# Reading a nanobody interface on a RelE/ParE family toxin, one mutation at a time

The target is a type II toxin-antitoxin system RelE/ParE family toxin from the Rhizobium/Agrobacterium group.

Target sequence: MGADGEREFRISPFAQRDLEDIWSFTVDKWSWEQAGKYHADLLRVFAQLVSGQMKGREVDVRTGYRKYPVGSHFVFYRPRSYGIEIIRVLHRRMDVSRHL

Starting nanobody, numbered sequentially along the chain: QVQLVESGGGLVQAGGSLRLSCAASGRTFSILPMGWFRQAPGKEREFVAAIGWSSGTPYYADSVKGRFTISRDNAKNTVYLQMNSLKPEDTAVYYCAAKTYYADVGDPNDLPEYWGQGTQVTVSS

Folding the sequences together gives this model.
Amino acid sequence: MGADGEREFRISPFAQRDLEDIWSFTVDKWSWEQAGKYHADLLRVFAQLVSGQMKGREVDVRTGYRKYPVGSHFVFYRPRSYGIEIIRVLHRRMDVSRHL
Amino acid sequence: QVQLVESGGGLVQAGGSLRLSCAASGRTFSILPMGWFRQAPGKEREFVAAIGWSSGTPYYADSVKGRFTISRDNAKNTVYLQMNSLKPEDTAVYYCAAKTYYADVGDPNDLPEYWGQGTQVTVSS
């Protein structure tokens, strides 16, 4: 078979802004070091989801989406031919139906 | 891989100004958190300023607020540090830093932080 040699994650424009908001909040509240650590933790989870080391749960309100918790947030993603697409990174208390 | 190259350092009298540049290459610039640090002889490296990749909201150490301005030009993959009202205490090697994006390293468990080589800023009285 040898279809795809390497699977990857891609980050949607909305998720890119989500990540910046999280990083900005963390830099402002804590430090570059803490913001960098949390940012790296998020990216590491993206890599683990694409590799299959971690798998999120199905999202009831949106067929095909999965969510995985990281710290105070959920990572929302979906399968794609190239691997996965990171759809949103939302705080665990946010109303998912309004943001998906 | 991200490569960072600083420039713009030099010798300047107190009260003067310098503008540092940090050119990023090798990968897309679009979601890299970036910042400036400095290290004076015999001291630990300290945070100076940081900037996000989309809104460009800056963050500063208290010691430089009101005198330094960080900015970012994503079209040129470059971050700037405008330093005004320089003081002898600002003398240091200034380093540009960026956090990695997973695609740059290929290993999901190895997400390194990138640093430039540094540029010397010397402020004389």

Every structure and every binding effect described here was computed; none was measured in the laboratory.

## W53→F

W53 sits in CDR2 of the nanobody. In the starting design its side chain packed against the target's L19, E20, W23 and H39 and hydrogen-bonded to the backbone of Q16, while its own backbone bonded to E20. The mutation put phenylalanine there, which is still aromatic but smaller and without the ring nitrogen.

The variant was a poorer predicted binder, so the starting design remained the current lead. The model offered no placement of F53 firm enough to read contacts from. Phenylalanine cannot make tryptophan's side-chain hydrogen bond and covers less surface, which probably accounts for the loss.

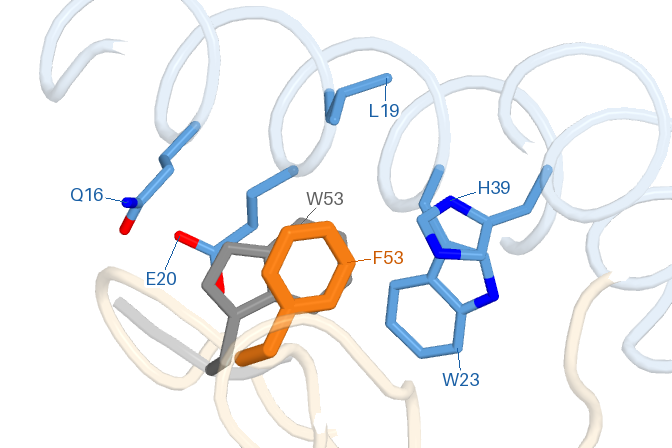
Close-up of W53→F, with the old side chain in gray, the new one in orange and the target's Q16, L19, E20, W23 and H39 in blue. Dashes in these pictures mark polar contacts in a single prediction; the discussion ignores those that don't recur across predictions.

## I51→Y

I51, also in CDR2, made only a marginal contact with the target's W23. The mutation exchanged this compact, branched side chain for tyrosine, a larger aromatic one with a polar hydroxyl.

Predicted affinity was far lower, and the current lead did not change. The predicted complex was too uncertain to show what Y51 touched. The likeliest reading is that the space around position 51 does not easily take an aromatic ring.

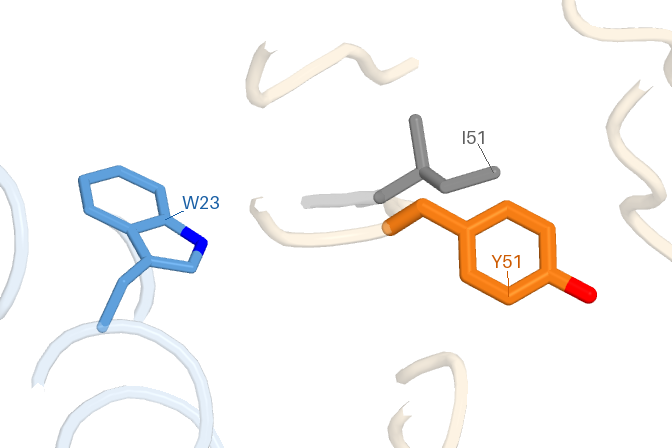
Close-up of I51→Y beside the target's W23.

## Y101→M

Y101 is in CDR3, where it packed against the target's F9. Methionine is also largely nonpolar, but it is flexible and has no ring.

The score hardly moved: this variant was predicted to bind about as well as the current lead, which stayed in place. M101 settled against W23 and H39 instead of F9, and its backbone hydrogen-bonded to H39. Elsewhere, the binder's N109 gained a hydrogen bond to the target's R44, while P33 lost its packing on H39 and W53 lost its side-chain bond to the backbone of Q16. New contacts and lost ones may roughly have cancelled.

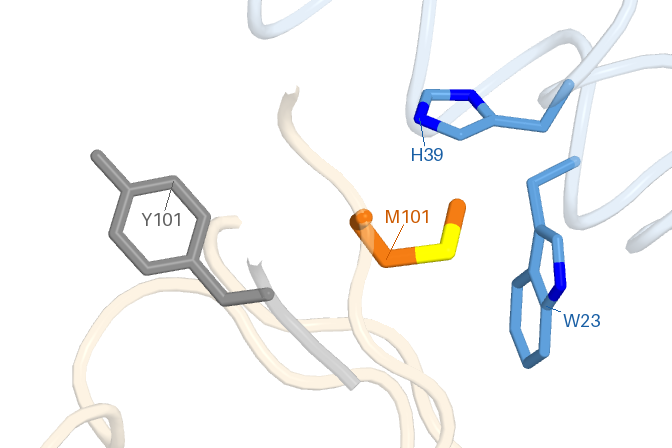
Close-up of Y101→M near the target's W23 and H39, with the old binder laid onto the new pose.

## N109→R

N109, further along CDR3, had no steady contact with the target. The mutation replaced a short, neutral polar side chain with a long, positively charged one.

There was no real predicted gain or loss, and the mutation was not carried forward. R109 came just within reach of the target's R44. Both side chains are positively charged, so that approach probably had little to offer.

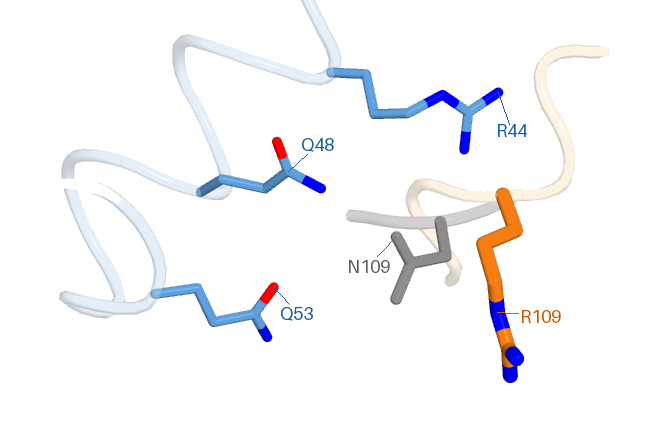
Close-up of N109→R with the target's R44, Q48 and Q53.

## I51→F + S55→N

Two CDR2 positions changed together. I51 again started from its slight contact with W23, and S55 started from a hydrogen bond between its backbone and the target's E20. The first mutation brought in an aromatic ring without tyrosine's hydroxyl; the second brought in a somewhat larger polar side chain.

The pair was predicted to diminish binding severely, leaving the current lead untouched. Neither new residue could be placed reliably. Tyrosine at 51 had also done badly, so aromatic bulk there is a reasonable suspect, but this variant cannot say how much asparagine at 55 contributed.

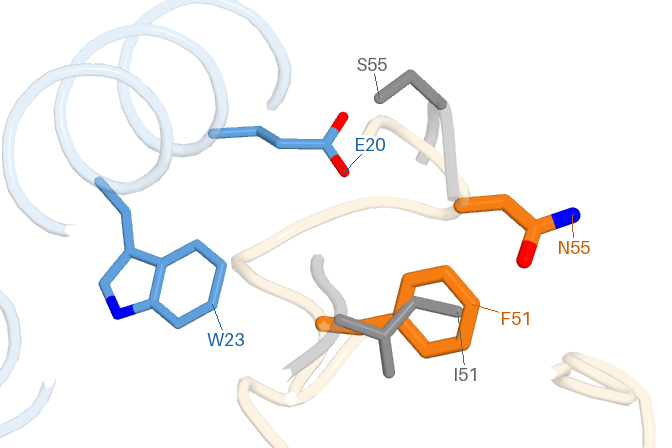
Close-up of I51→F and S55→N near the target's E20 and W23, with the variant laid onto the earlier design's pose.

## G35→Q

G35 lies in CDR1, just close enough to graze the target's W32. Glycine has no side chain; glutamine has a long, polar one.

By the computed score this variant was far inferior, and the current lead held. The prediction did not settle on a dependable arrangement, so no contacts can be assigned to Q35. A plausible cause is size: a long side chain would need room where glycine had needed almost none.

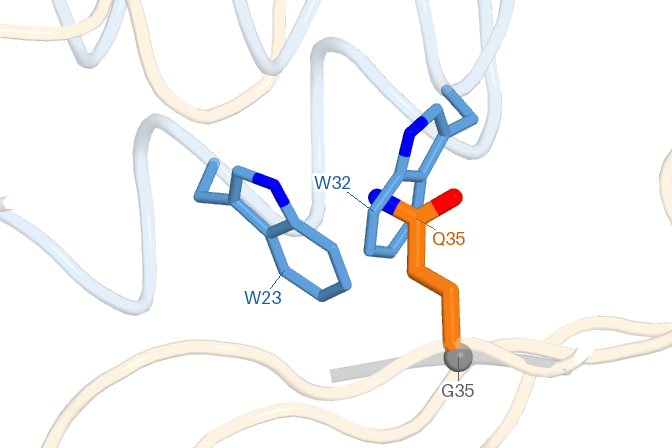
Close-up of G35→Q near the target's W23 and W32, with the variant laid onto the earlier design's pose.

## S54→R + K99→R

S54, in CDR2, packed against the target's E20 and hydrogen-bonded to it through its backbone. K99, in CDR3, packed against G36. One mutation added a positive charge at 54; the other exchanged one positively charged side chain for another at 99.

Predicted affinity was essentially level with that of the current lead, which was kept. R54 formed a salt bridge with E20 and retained the backbone bond, but it also lay close to R17, which carries the same charge. R99 still packed on G36. Meanwhile W53 and Y59 lost side-chain hydrogen bonds to the target's backbone, at Q16 and S24. The new charge pair may have been offset by these costs.

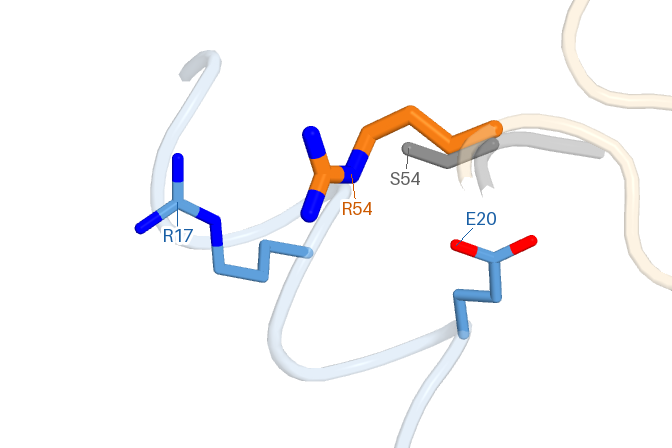
Close-up of S54→R with the target's R17 and E20.

## G52→K

G52, in CDR2, lightly touched the target's E20 and W23. The mutation set a long, positively charged side chain between neighbors that differ in character, one acidic and one aromatic.

The result was a large predicted loss, and the mutation was dropped. No trustworthy position emerged for K52. Any attraction to E20 was evidently not enough in the model; a long charged chain may fit poorly so close to W23.

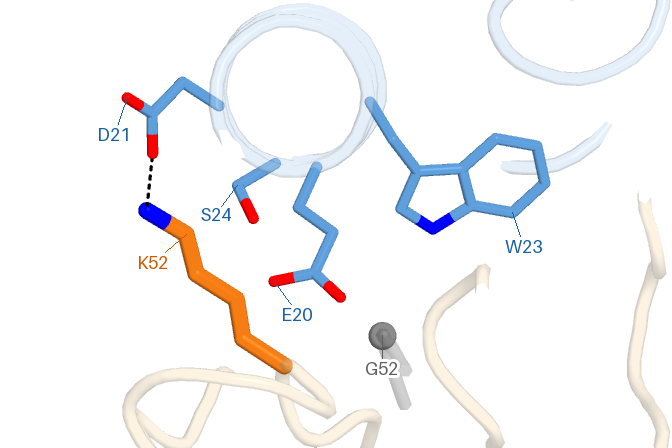
Close-up of G52→K with the target's E20, D21, W23 and S24.

## S55→R + V105→S

S55 still offered the target only its backbone hydrogen bond to E20. V105, in CDR3, had no steady contact. The mutations put a long, positively charged side chain at 55 and a small polar one at 105.

This variant was a better predicted binder, and both mutations were carried into a new current lead. R55 kept the backbone bond, packed along E20 and formed a salt bridge with D21. S105 remained out of contact. The added reach of R55 over an acidic patch may have helped, but the two mutations were not tested apart, so the gain belongs to the pair.

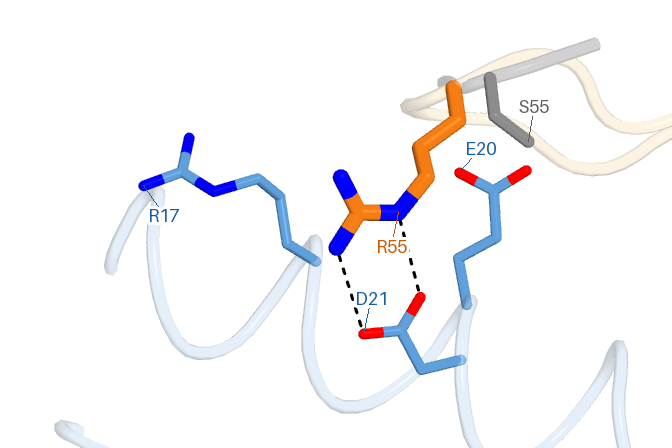
Close-up of S55→R with the target's R17, E20 and D21.

## G52→F + T100→D

G52 was again in slight contact with E20 and W23, while T100, in CDR3, had no steady contact. Here a large aromatic side chain entered at 52 and a negative charge at 100.

Predicted affinity fell far below that of the current lead, which therefore stood. Neither F52 nor D100 could be located with confidence. Phenylalanine's bulk next to W23 is one possible cause, but the variant does not separate it from the change at 100.

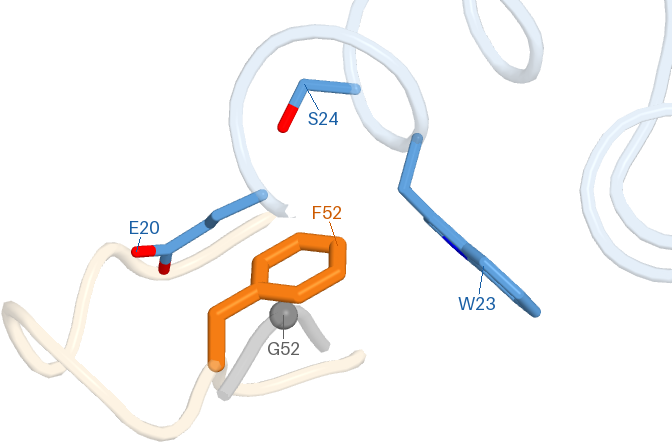
Close-up of G52→F with the target's E20, W23 and S24.

## R55→L

In the current lead, R55 held E20 through packing and a backbone hydrogen bond, and D21 through a salt bridge. Leucine removes the charge but keeps a nonpolar side chain of moderate size.

The two designs were predicted to be about equal, so R55 was retained. L55 kept the backbone bond to E20 and packed on both R17 and E20. Nearby, T57 gained packing and a hydrogen bond to E20, whereas Y59 lost its bond to the backbone of S24. Nonpolar packing seems able to stand in for the salt bridge here, which suggests that the charge at 55 is not essential.

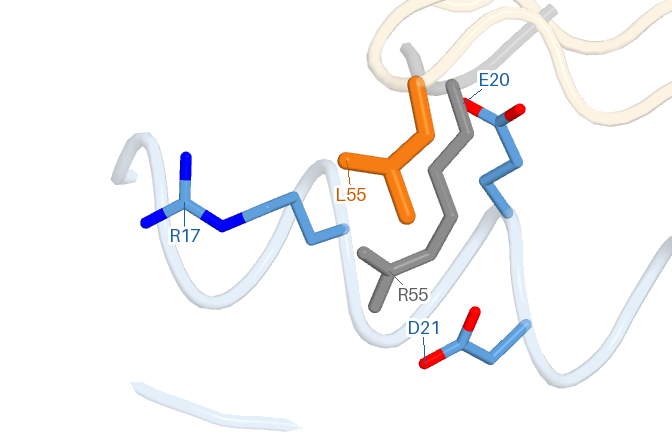
Close-up of R55→L with the target's R17, E20 and D21.

## G52→L

G52 still did little more than brush E20 and W23. Leucine gave the position a nonpolar side chain, shorter than lysine and slimmer than phenylalanine.

This single mutation was predicted to boost binding strongly, and L52 joined the current lead. The side chain packed on E20, W23 and W32, and the whole pose shifted. W53 added packing on Q16 and T57 a hydrogen bond to E20, while P33, F37 and A50 each gave up a contact. A moderate nonpolar side chain probably suits the two target tryptophans without demanding the room of a ring.

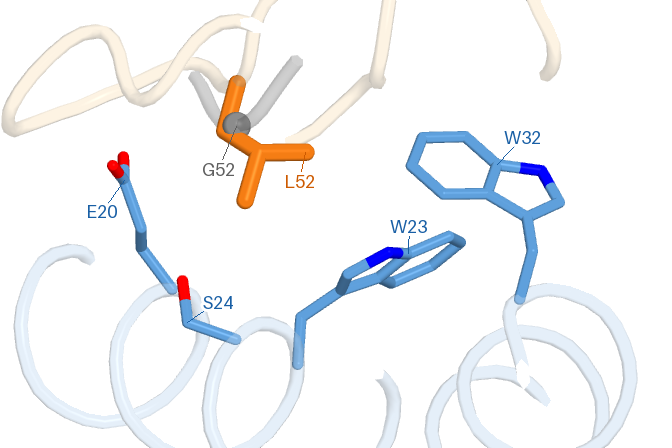
Close-up of G52→L with the target's E20, W23, S24 and W32.

## D110→L

D110, in CDR3, had no steady contact with the target. The mutation replaced its negative charge with a nonpolar side chain.

Predicted binding was practically unchanged, and D110 stayed. L110 did pack on the target's L43 and R44, yet this brought no predicted advantage. The contacts do not show what offset it.

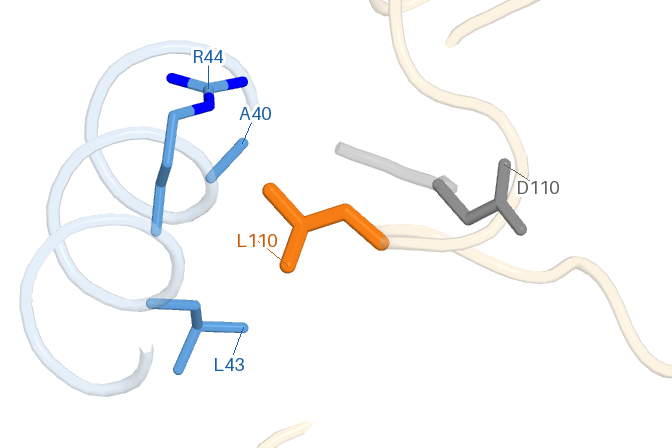
Close-up of D110→L with the target's A40, L43 and R44.

## A103→S + N109→D

Both residues are in CDR3. A103 had no steady contact, and N109 came only marginally near the target's R44. The mutations made 103 slightly polar and 109 negatively charged.

The variant was superior by the computed score, and both mutations entered the current lead. Neither S103 nor D109 made steady contact with the target. Nearby, packing on L43 passed from Y101 to Y102. These contacts do not explain the predicted gain, nor can it be assigned to either mutation alone.

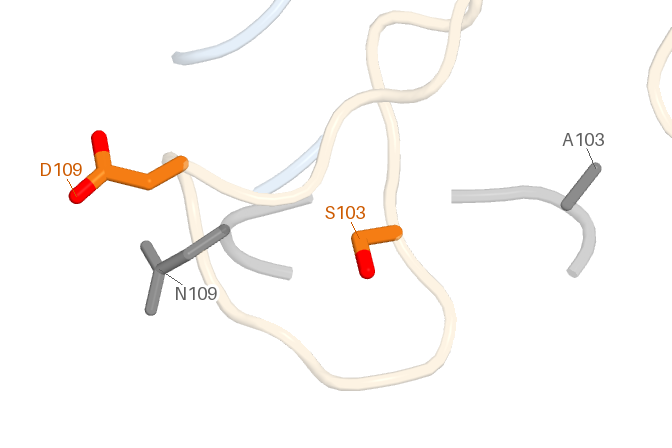
Close-up of A103→S and N109→D, with the old binder laid onto the new pose and no target residue close enough to be drawn.

## L52→F

L52 now packed on E20, W23 and W32. The mutation exchanged it for phenylalanine, also nonpolar but larger and aromatic, with nothing else altered.

Predicted affinity dropped sharply, and L52 was kept. F52 still packed on E20 and W23 but lost W32, and the pose shifted. I31 gave up its packing on I11 and Q16 and its backbone bond to H39; new contacts from L32, F37 and F47 did not make up for this in the prediction. The ring is probably too bulky for the place leucine occupied.

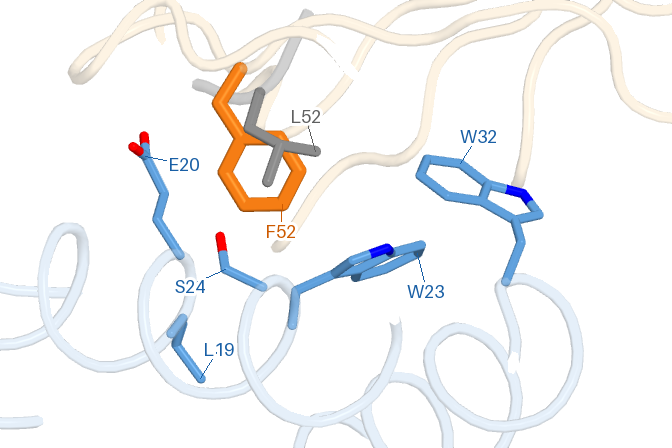
Close-up of L52→F with the target's L19, E20, W23, S24 and W32.

## P33→E + W53→T

P33, in CDR1, packed on W23 and W32. W53 remained the broadest contact in CDR2, reaching Q16, L19, E20, W23 and H39, with hydrogen bonds to the backbone of Q16 and to E20. The mutations placed a negative charge at 33 and a small polar side chain at 53.

The double variant was a far poorer predicted binder, and the current lead remained. The model could not fix either residue in a credible pose. Putting charge against tryptophans and removing a large aromatic surface could both hurt, but their shares are unknown.

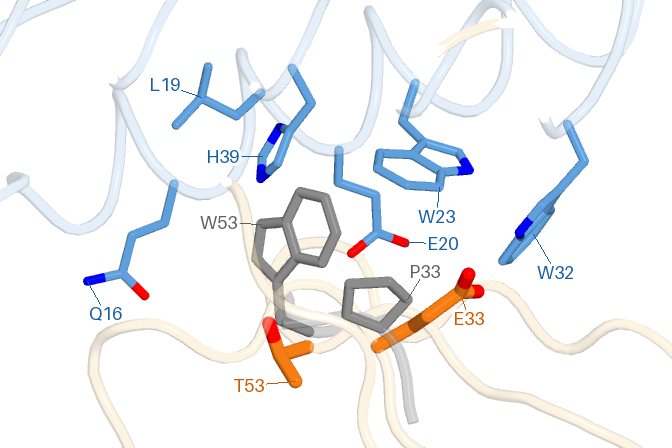
Close-up of P33→E and W53→T near the target's Q16, L19, E20, W23, W32 and H39, with the variant laid onto the earlier design's pose.

## L52→F + T57→A

L52 again started from its packing on E20, W23 and W32. T57, also in CDR2, hydrogen-bonded to E20 through both its backbone and its side chain. Phenylalanine replaced the first, and alanine, which lacks the hydroxyl, replaced the second.

A large predicted loss followed, and neither mutation was adopted. No reliable contacts could be read for either residue. L52→F had been enough to cause a large loss by itself, so what T57→A added remains open.

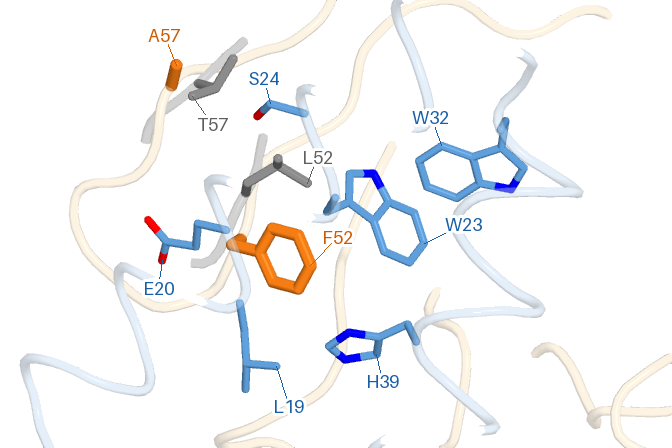
Close-up of L52→F and T57→A with the target's L19, E20, W23, S24, W32 and H39.

## The design that came out ahead

The overall best was the starting nanobody carrying G52→L, S55→R, A103→S, V105→S and N109→D. Its predicted affinity was far higher than that of the start, and its modelled interface was confident.

Final sequence: QVQLVESGGGLVQAGGSLRLSCAASGRTFSILPMGWFRQAPGKEREFVAAILWSRGTPYYADSVKGRFTISRDNAKNTVYLQMNSLKPEDTAVYYCAAKTYYSDSGDPDDLPEYWGQGTQVTVSS

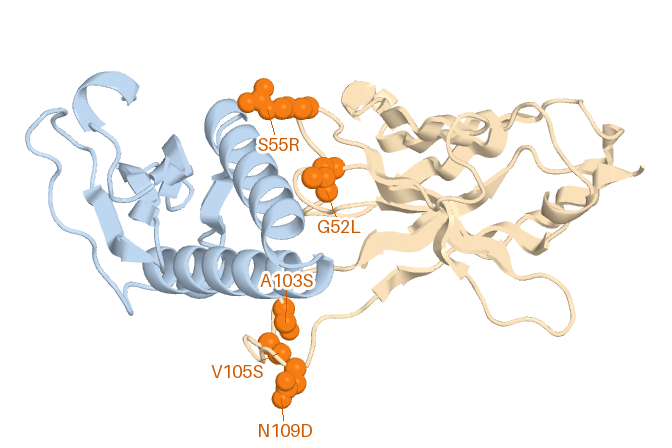
The whole final complex, with the target in pale blue, the binder in pale orange and the side chains that differ from the start as orange spheres.

## What this target wants from a binder

The predictions favor a CDR2 that fills the ground between the target's acidic E20 and D21 and its tryptophans, W23 and W32. Position 52 gave the clearest lesson: leucine was strongly favored over glycine, while lysine and phenylalanine each failed when tested alone. The site seems to want a nonpolar side chain of moderate size, not a long charge or a ring.

Position 53 favors tryptophan, which combines broad packing with a side-chain hydrogen bond; even phenylalanine was predicted to be worse. Position 51 is best left as isoleucine, since tyrosine alone was strongly disfavored, and 35 as glycine, since glutamine was too.

Position 55 is more forgiving. Arginine and leucine scored alike, and both kept the backbone bond to E20. T57 also bonds to E20, but its importance was never isolated. At position 33, proline lies against W23 and W32, so a nonpolar side chain looks sensible; the case against glutamate rests on a double mutation.

In CDR3, Y101 and Y102 give the final design nonpolar contact with F9, W23, L43 and A47, although methionine at 101 had done equally well in the starting design. Extra contacts at the edge, such as L110 on L43 and R44, earned nothing in the predictions. The paired changes at 103 and 109 helped for reasons the contacts do not reveal, so they are better treated as an observation than as a rule.